Interviewer: The target is a GIY-YIG domain-containing protein from Candidatus Pacearchaeota, possibly just one domain of it, and the binder is a nanobody.

Target sequence: MAWGRKKSGSVYFLRSTRANGAKQTYTGSTTRSVSTRLGEHKKSIGTKKSWVGRGTGVRLIGSFPSKNPRKAEATIKMRRRERFGY

Starting nanobody: QVKLQQSGGGLVQPGGSLRLSCAASESIFFILEAGWYRQAPGNQRELVATISYYGSTNYADSVKGRFTISRDNAKNTVYLQMNNLEPGDTAVYYCNLEAVTRDYRLPAYWGQGTQVTVSS

The predicted pose of the binder on its target:
């Protein structure tokens, strides 16, 4: 098996409805299918065990493939924080 | 940064048609979700239609069957085809785009607005 290799996958974007009714975009990544991961997020609604799960609903609004989906996801989250953290 | 260029709109008789366009000008990777909103004087801005990256659409009840939202991903452009227009459709129409840039930012943009007037 390839030593040190990152698994390919996808970065995906969800529109989450928060408990107060607000709409927010959630960024995630997966090495499985986006549809499988979306199903897990939908099942988590109301469980209060994850950020998506603490919302009231979620829908997929986009995705793109990536050779290093965790790094791409982290970069997106970091750059959102830079924009709004200042 | 990225600017949206809206086009289309104008004055039309009841029953007429118009096509609105909203194009992002440069450095985006792709549009995640786009929508058209409208605002008549004295009213709150209301949602008209949305379209996801995958082409899934949603419409306000008042425009179902008459309006069609579409997108051309190669041109980073979103359209609103408005058929069988009624005086109640008179408003300023705004596009809204949520995008991903090539440097992994998720900006959201509003167009400048386009007047649509349906004379009775």
């Amino acid at each position: 098996m390839a030593w040190g290799r990152k698994k390919s996958g996808s970065v995906y974007f969800l529109r989450s409805t928060r408990a107060n009714g607000a709409k927010q975009t959630y960024t995630g990544s997966t090495t499985r299918s986006v549809s499988t991961r979306l199903g897990e997020h939908k099942k988590s609604i109301g469980t209060k065990k994850s950020w998506v799960g603490r919302g009231t609903g979620v829908r997929l609004i986009g995705s793109f493939p990536s050779k290093n989906p965790r790094k791409a996801e982290a970069t997106i989250k970091m750059r959102r924080r830079e924009r709004f953290g200042y | 940064q990225v600017k949206l260029q809206q086009s289309g709109g104008g004055l039309v008789q009841p029953g007429g048609s118009l096509r609105l366009s909203c194009a992002a000008s440069e450095s985006i990777f792709f549009i995640l979700e786009a929508g058209w909103y409208r605002q008549a004087p004295g009213n709150q801005r209301e949602l008209v239609a949305t379209i996801s990256y995958y082409g899934s659409t949603n419409y306000a009840d008042s425009v179902k069957g008459r309006f069609t939202i579409s997108r051309d991903n190669a041109k980073n452009t979103v359209y609103l085809q408005m058929n069988n227009l009624e005086p109640g459709d008179t408003a300023v129409y705004y596009c809204n785009l949520e995008a991903v840039t090539r440097d992994y930012r998720l900006p959201a943009y509003w167009g400048q607005g386009t007047q649509v007037t349906v004379s009775s």

What is the site like?

Designer: It spans strands, which carry target Phe13, Arg15 and Arg59 through Phe64, and a helical surface around Ile76 and Arg79. Numbering is sequential along each chain, with no antibody scheme. All structures and outcomes here are predictions, and real binding may differ.

Interviewer: Take the nanobody mutation Tyr104→Asp, in CDR3.

Designer: The tyrosine rests against target Phe64, Ala72, Thr75 and Ile76. The variant ranks far lower than the starting design and has no reliable pose. A small, charged side chain probably suits this largely nonpolar patch poorly.

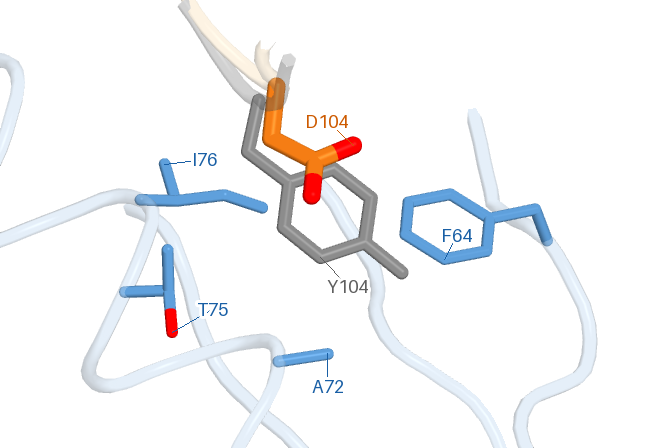
Tyr104→Asp overlaid on the earlier pose by target Phe64, Ala72, Thr75 and Ile76, with the old side chain gray, the new one orange and target residues blue. Dashes in these pictures mark polar contacts in a single prediction; some don't hold up in repeat predictions, and the text doesn't count them.

Interviewer: What about Tyr54→Thr with Arg105→Leu?

Designer: Tyr54, in CDR2, touches target Leu60 and Gly62 and hydrogen-bonds to Ser63. Arg105, in CDR3, lies against the like-charged target Arg79. The pair is computed to be unfavorable. The pose shifts, Thr54 finds no lasting contact, and Leu105 only grazes target Phe84. Neither mutation can be blamed individually.

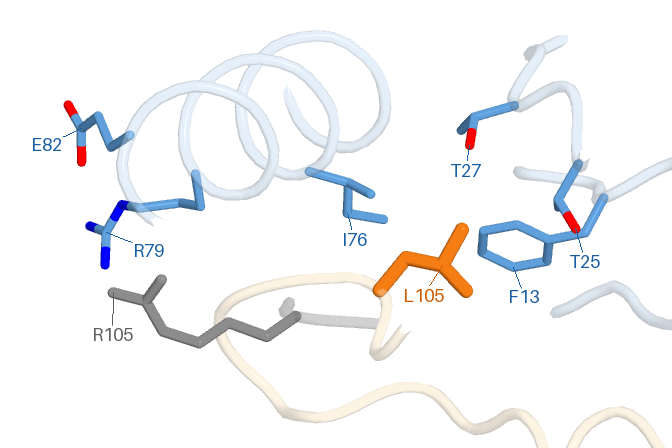
Arg105→Leu, with target residues including Ile76, Arg79 and Glu82.

Interviewer: And Glu33→Gln, in CDR1?

Designer: The glutamate forms salt bridges with target Arg15 and Arg59. This variant ranks much lower. The nanobody shifts, with Gln33 meeting target Phe84 and hydrogen-bonding to Tyr86, while its Leu106 reaches target Ile76. Glutamine is similar in size but neutral, so the charge likely helps anchor the original pose.

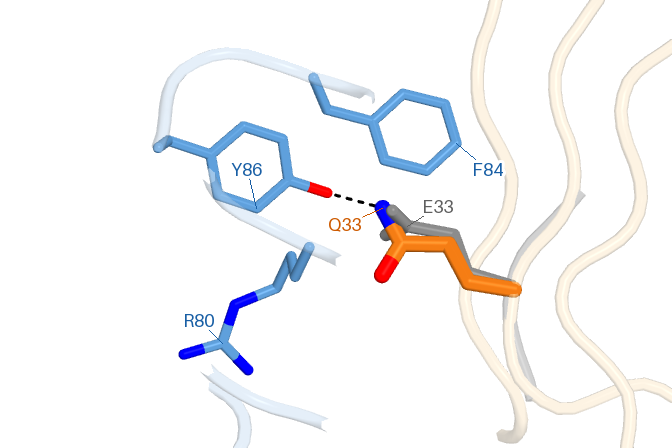
Glu33→Gln near target Arg80, Phe84 and Tyr86, with the old binder overlaid on the new pose.

Interviewer: How does Tyr54→His do?

Designer: It replaces the ring beside target Leu60, Gly62 and Ser63. The ranking is essentially unchanged, so the starting sequence remains the working design. Histidine keeps the packing and a hydrogen bond to Ser63, though not the one to its backbone, and nanobody Leu106 gains target Ile76. The smaller polar ring seems an adequate substitute.

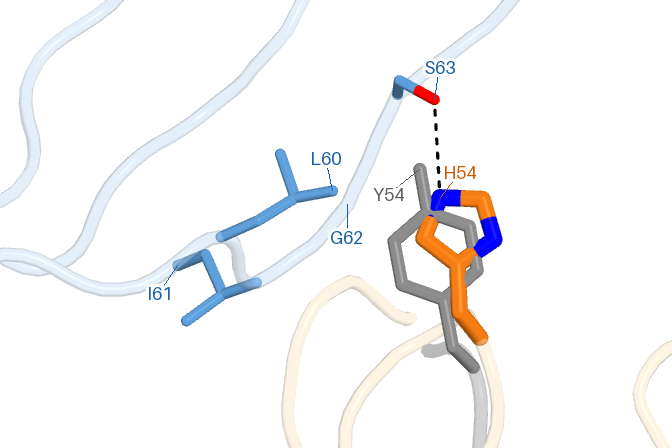
Tyr54→His beside target Leu60 through Ser63.

Interviewer: What happens with Glu98→Ser?

Designer: This CDR3 glutamate pairs with target Arg15 and hydrogen-bonds to Thr25. Serine ranks lower. The nanobody sits differently, with Ser98 just brushing target Arg79 and Arg83. Being short and neutral, it presumably cannot hold on to Arg15.

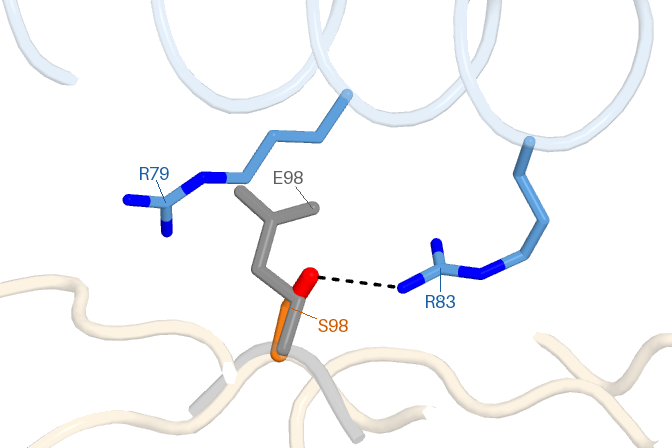
Glu98→Ser near target Arg79 and Arg83, with the old binder overlaid on the new pose.

Interviewer: And Tyr104→Ile?

Designer: That removes the ring lying on target Phe64, Ala72, Thr75 and Ile76. It is computed to be strongly unfavorable, and no dependable pose emerges. Hydrophobicity alone is apparently not enough; the patch may need a broad, flat side chain.

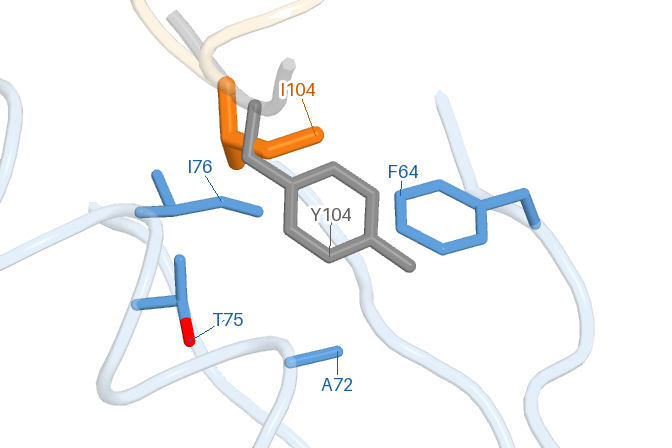
Tyr104→Ile overlaid on the earlier pose by target Phe64, Ala72, Thr75 and Ile76.

Interviewer: Suppose Glu33→Asp and Glu98→Asp come together.

Designer: Both glutamates pair with target Arg15, and Glu33 also with Arg59. The variant ranks about level with the working design and isn't adopted. Its pose is different, though: Asp33 forms a salt bridge with target Arg80, and Asp98 with Arg83. The shorter acids seem to find alternative partners, so an equal rank need not mean the same interface.

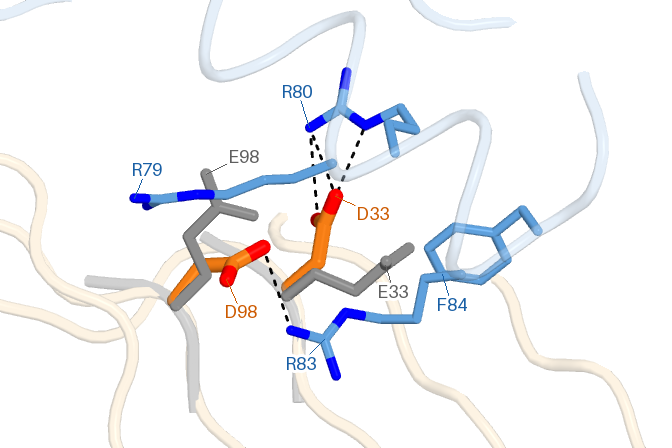
Glu33→Asp and Glu98→Asp near target Arg79, Arg80, Arg83 and Phe84, with the old binder overlaid on the new pose.

Interviewer: What about Tyr53→Asp, in CDR2?

Designer: Tyr53 lies against target Gly62, and its backbone hydrogen-bonds to that of Ile61. Aspartate ranks far lower, leaving the pose uncertain. Burying a charge against this strand is probably costly.

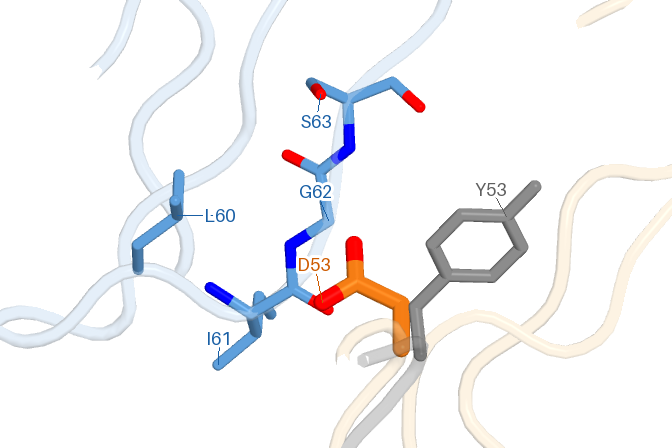
Tyr53→Asp overlaid on the earlier pose by target Leu60 through Ser63.

Interviewer: And Tyr53→Leu with Pro107→Ser?

Designer: Tyr53 has those contacts with target Ile61 and Gly62, while Pro107, in CDR3, has no consistent partner. This variant ranks higher and becomes the working design. Leu53 stays against Gly62 without the backbone bond, and Ser107 lightly touches target Arg83. The contacts don't explain the gain, and either mutation could be responsible.

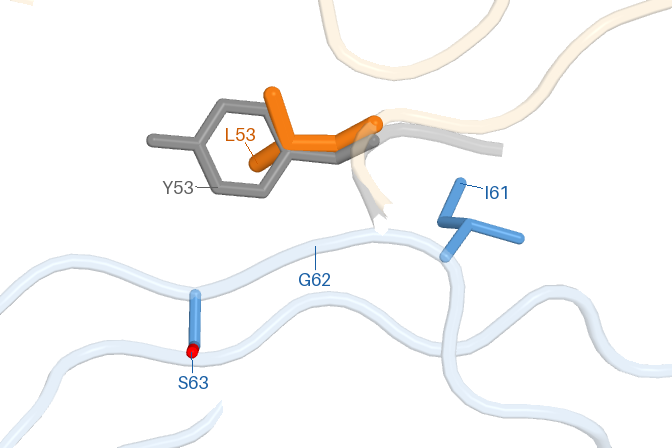
Tyr53→Leu beside target Ile61, Gly62 and Ser63.

Interviewer: How about Leu32→Ile with Ser52→Phe?

Designer: Leu32, in CDR1, nestles against target Phe13, Ile61 and Gly62; Ser52, in CDR2, makes no regular contact. Together the mutations are computed to be unfavorable. Ile32 retains only Phe13, and Phe52 finds no partner. Nanobody Glu33 also loses target Arg59, and Tyr54 loses Ile61 and Gly62. Either the altered branching or the added bulk may disturb the fit along the strand.

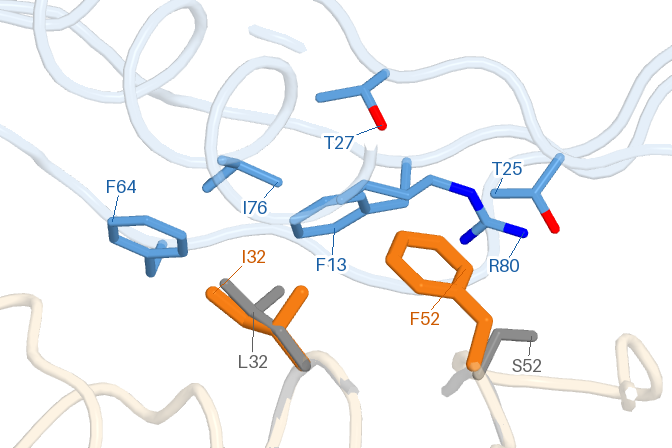
Leu32→Ile and Ser52→Phe, with target residues including Phe13 and Phe64 and the old binder overlaid on the new pose.

Interviewer: What does Arg105→Leu do by itself?

Designer: The arginine still sits against target Arg79, positive beside positive. The mutation is computed to be favorable and is carried forward. Leu105 lies along target Arg79 and Arg83. Nearby, nanobody Asp103 gains a salt bridge with Arg79, the Leu106 backbone hydrogen-bonds to target Arg80, and Ser107 meets target Phe84. Removing the repulsion likely lets CDR3 settle against the helix.

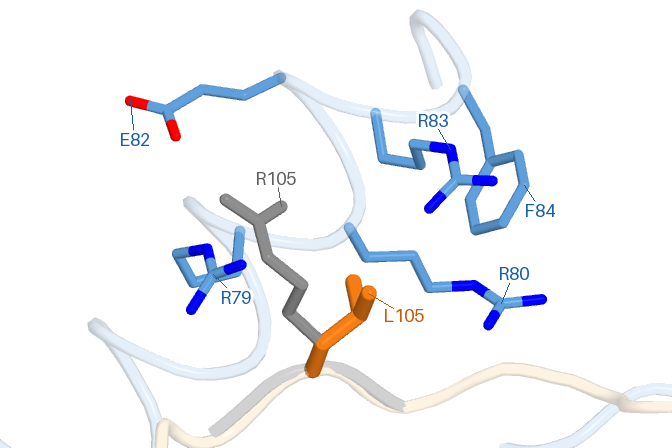
Arg105→Leu among target Arg79, Arg80, Arg83 and Phe84.

Interviewer: And Tyr54→Leu with Leu105→Ile?

Designer: Tyr54 now covers target Leu60, Ile61 and Gly62, and Leu105 spans Arg79 and Arg83. The combination ranks lower. Leu54 keeps only Leu60, Ile105 keeps only Arg83, and nanobody Asp103 loses its salt bridge. Both replacements are hydrophobic, so shape may be the problem, though their effects can't be separated.

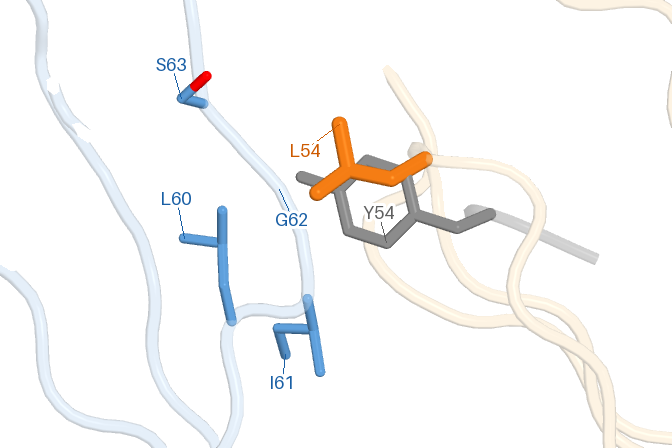
Tyr54→Leu beside target Leu60 through Ser63.

Interviewer: What about Glu98→Gln with Leu105→Arg?

Designer: Glu98 engages target Arg15 and Thr25, while Leu105 rests on Arg79 and Arg83. The result is computed to be unfavorable. Gln98 keeps the hydrogen bond to Thr25 but not the salt bridge. Arg105 touches only Arg79, and nanobody Leu106 and Ser107 lose their recent gains. Both mutations make the nanobody more positive, which probably suits this arginine-rich site badly.

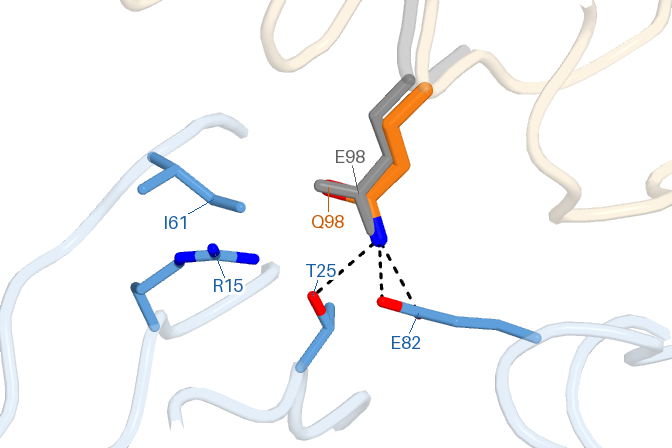
Glu98→Gln, with target residues including Arg15 and Thr25.

Interviewer: And Glu33→Met with Tyr104→Pro?

Designer: Glu33 pairs with target Arg15 and Arg59, and Tyr104 covers Ala72, Thr75 and Ile76. This variant ranks far below the working design, with no trustworthy pose. Losing the charge or the ring could each account for that, and proline may also distort the loop.

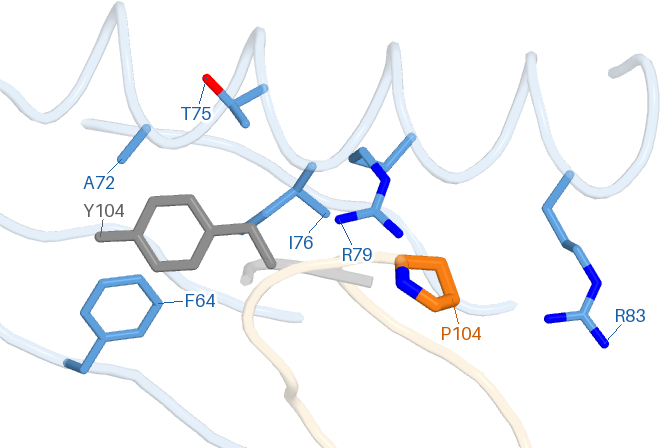
Tyr104→Pro overlaid on the earlier pose, with target residues including Ala72, Thr75 and Ile76.

Interviewer: How does Tyr104→Ile fare in the present working design?

Designer: Here the tyrosine contacts target Ala72, Thr75 and Ile76. The mutation is computed to be very unfavorable. This time there is a pose: Ile104 touches Thr75 and Ile76 but misses Ala72, and nanobody Leu106 no longer leans on target Arg80. Isoleucine seems too short to cover the patch.

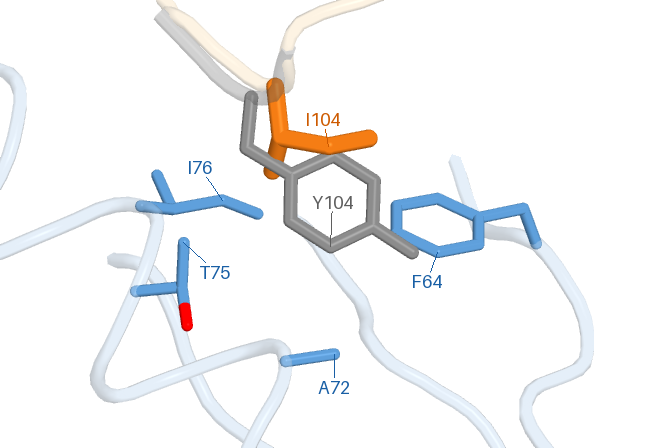
Tyr104→Ile beside target Phe64, Ala72, Thr75 and Ile76.

Interviewer: And Tyr54→Thr alone?

Designer: The tyrosine lies over target Leu60, Ile61 and Gly62. Threonine ranks higher, and the working design takes it on. Thr54 touches Leu60 and Ile61, and the backbones of both Thr54 and nanobody Leu53 hydrogen-bond to Ile61's backbone. Nanobody Ser52 now reaches Ile61 too. A small residue that favors strand geometry plausibly lets CDR2 draw closer. This mutation and Arg105→Leu ranked lower as a pair in the starting design, so their benefit appears to depend on Leu53, Ser107 or both.

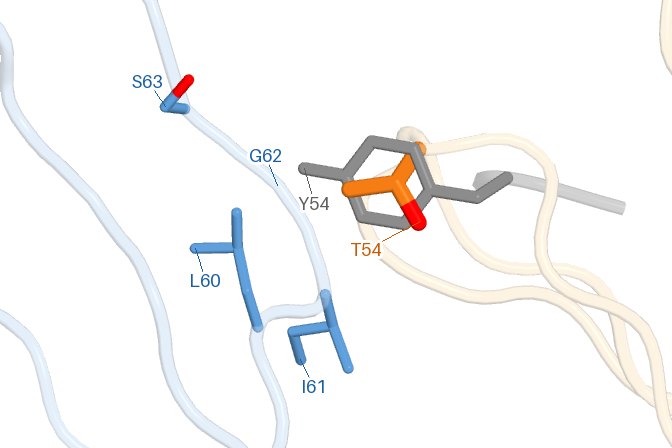
Tyr54→Thr beside target Leu60 through Ser63.

Interviewer: What about Leu32→Tyr?

Designer: The leucine fits against target Phe13, Ile61 and Gly62. Tyrosine ranks much lower. The pose shifts, Tyr32 keeps only Phe13, and nanobody Ser52 and Leu53 lose their hold on the strand. The ring is probably too bulky for this space.

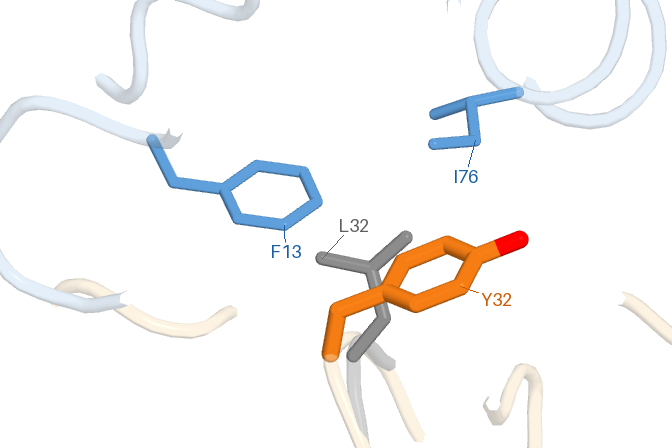
Leu32→Tyr near target Phe13 and Ile76, with the old binder overlaid on the new pose.

Interviewer: And Tyr104→Ser with Leu105→Gln?

Designer: Tyr104 sits on target Ala72, Thr75 and Ile76, and Leu105 on Arg79 and Arg83. The pair is computed to be highly unfavorable and yields no credible pose. Polar replacements likely strip away CDR3's nonpolar contact with the helix, though their separate contributions are unknown.

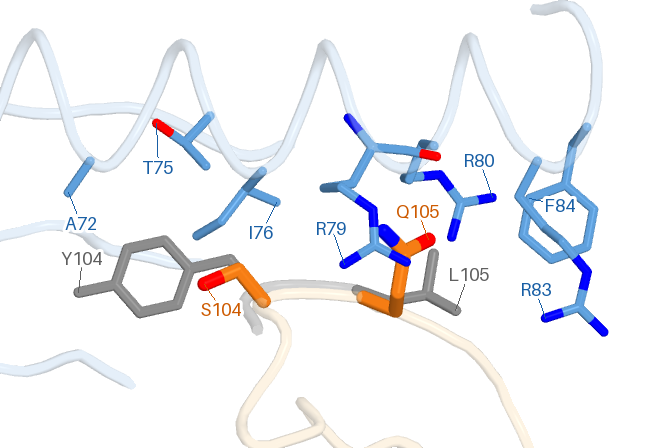
Tyr104→Ser and Leu105→Gln overlaid on the earlier pose, with target residues including Thr75, Ile76, Arg79 and Arg83.

Interviewer: Which design comes out best overall?

Designer: The one carrying Tyr53→Leu, Tyr54→Thr, Arg105→Leu and Pro107→Ser. It ranks far above the start, and its interface is predicted with confidence.

Final nanobody: QVKLQQSGGGLVQPGGSLRLSCAASESIFFILEAGWYRQAPGNQRELVATISLTGSTNYADSVKGRFTISRDNAKNTVYLQMNNLEPGDTAVYYCNLEAVTRDYLLSAYWGQGTQVTVSS

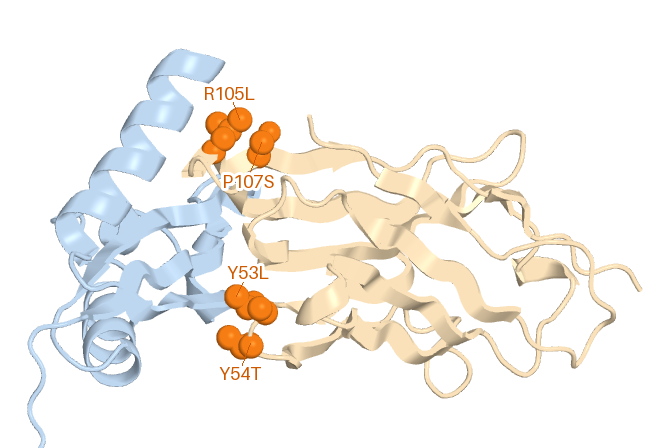
The final complex, with the target pale blue, the binder pale orange and side chains that differ from the start as orange spheres.

Interviewer: So what does this target want from a binder?

Designer: At the strands, the predictions favor nanobody Glu33 and Glu98 facing target Arg15, with Glu33 also reaching Arg59. They favor Leu32 against target Phe13, Ile61 and Gly62, beside Leu53 and a compact Thr54 whose backbones pair with Ile61. Nanobody Phe29 and Phe30 cover target Phe64, although neither is varied here.

At the helix, they favor the broad ring of nanobody Tyr104 over target Ala72, Thr75 and Ile76, and a neutral Leu105 along Arg79 and Arg83, with Asp103 pairing with Arg79. The nanobody changes to avoid are neutralizing either glutamate, shrinking Tyr104, enlarging Leu32, and placing aspartate at 53 or arginine at 105.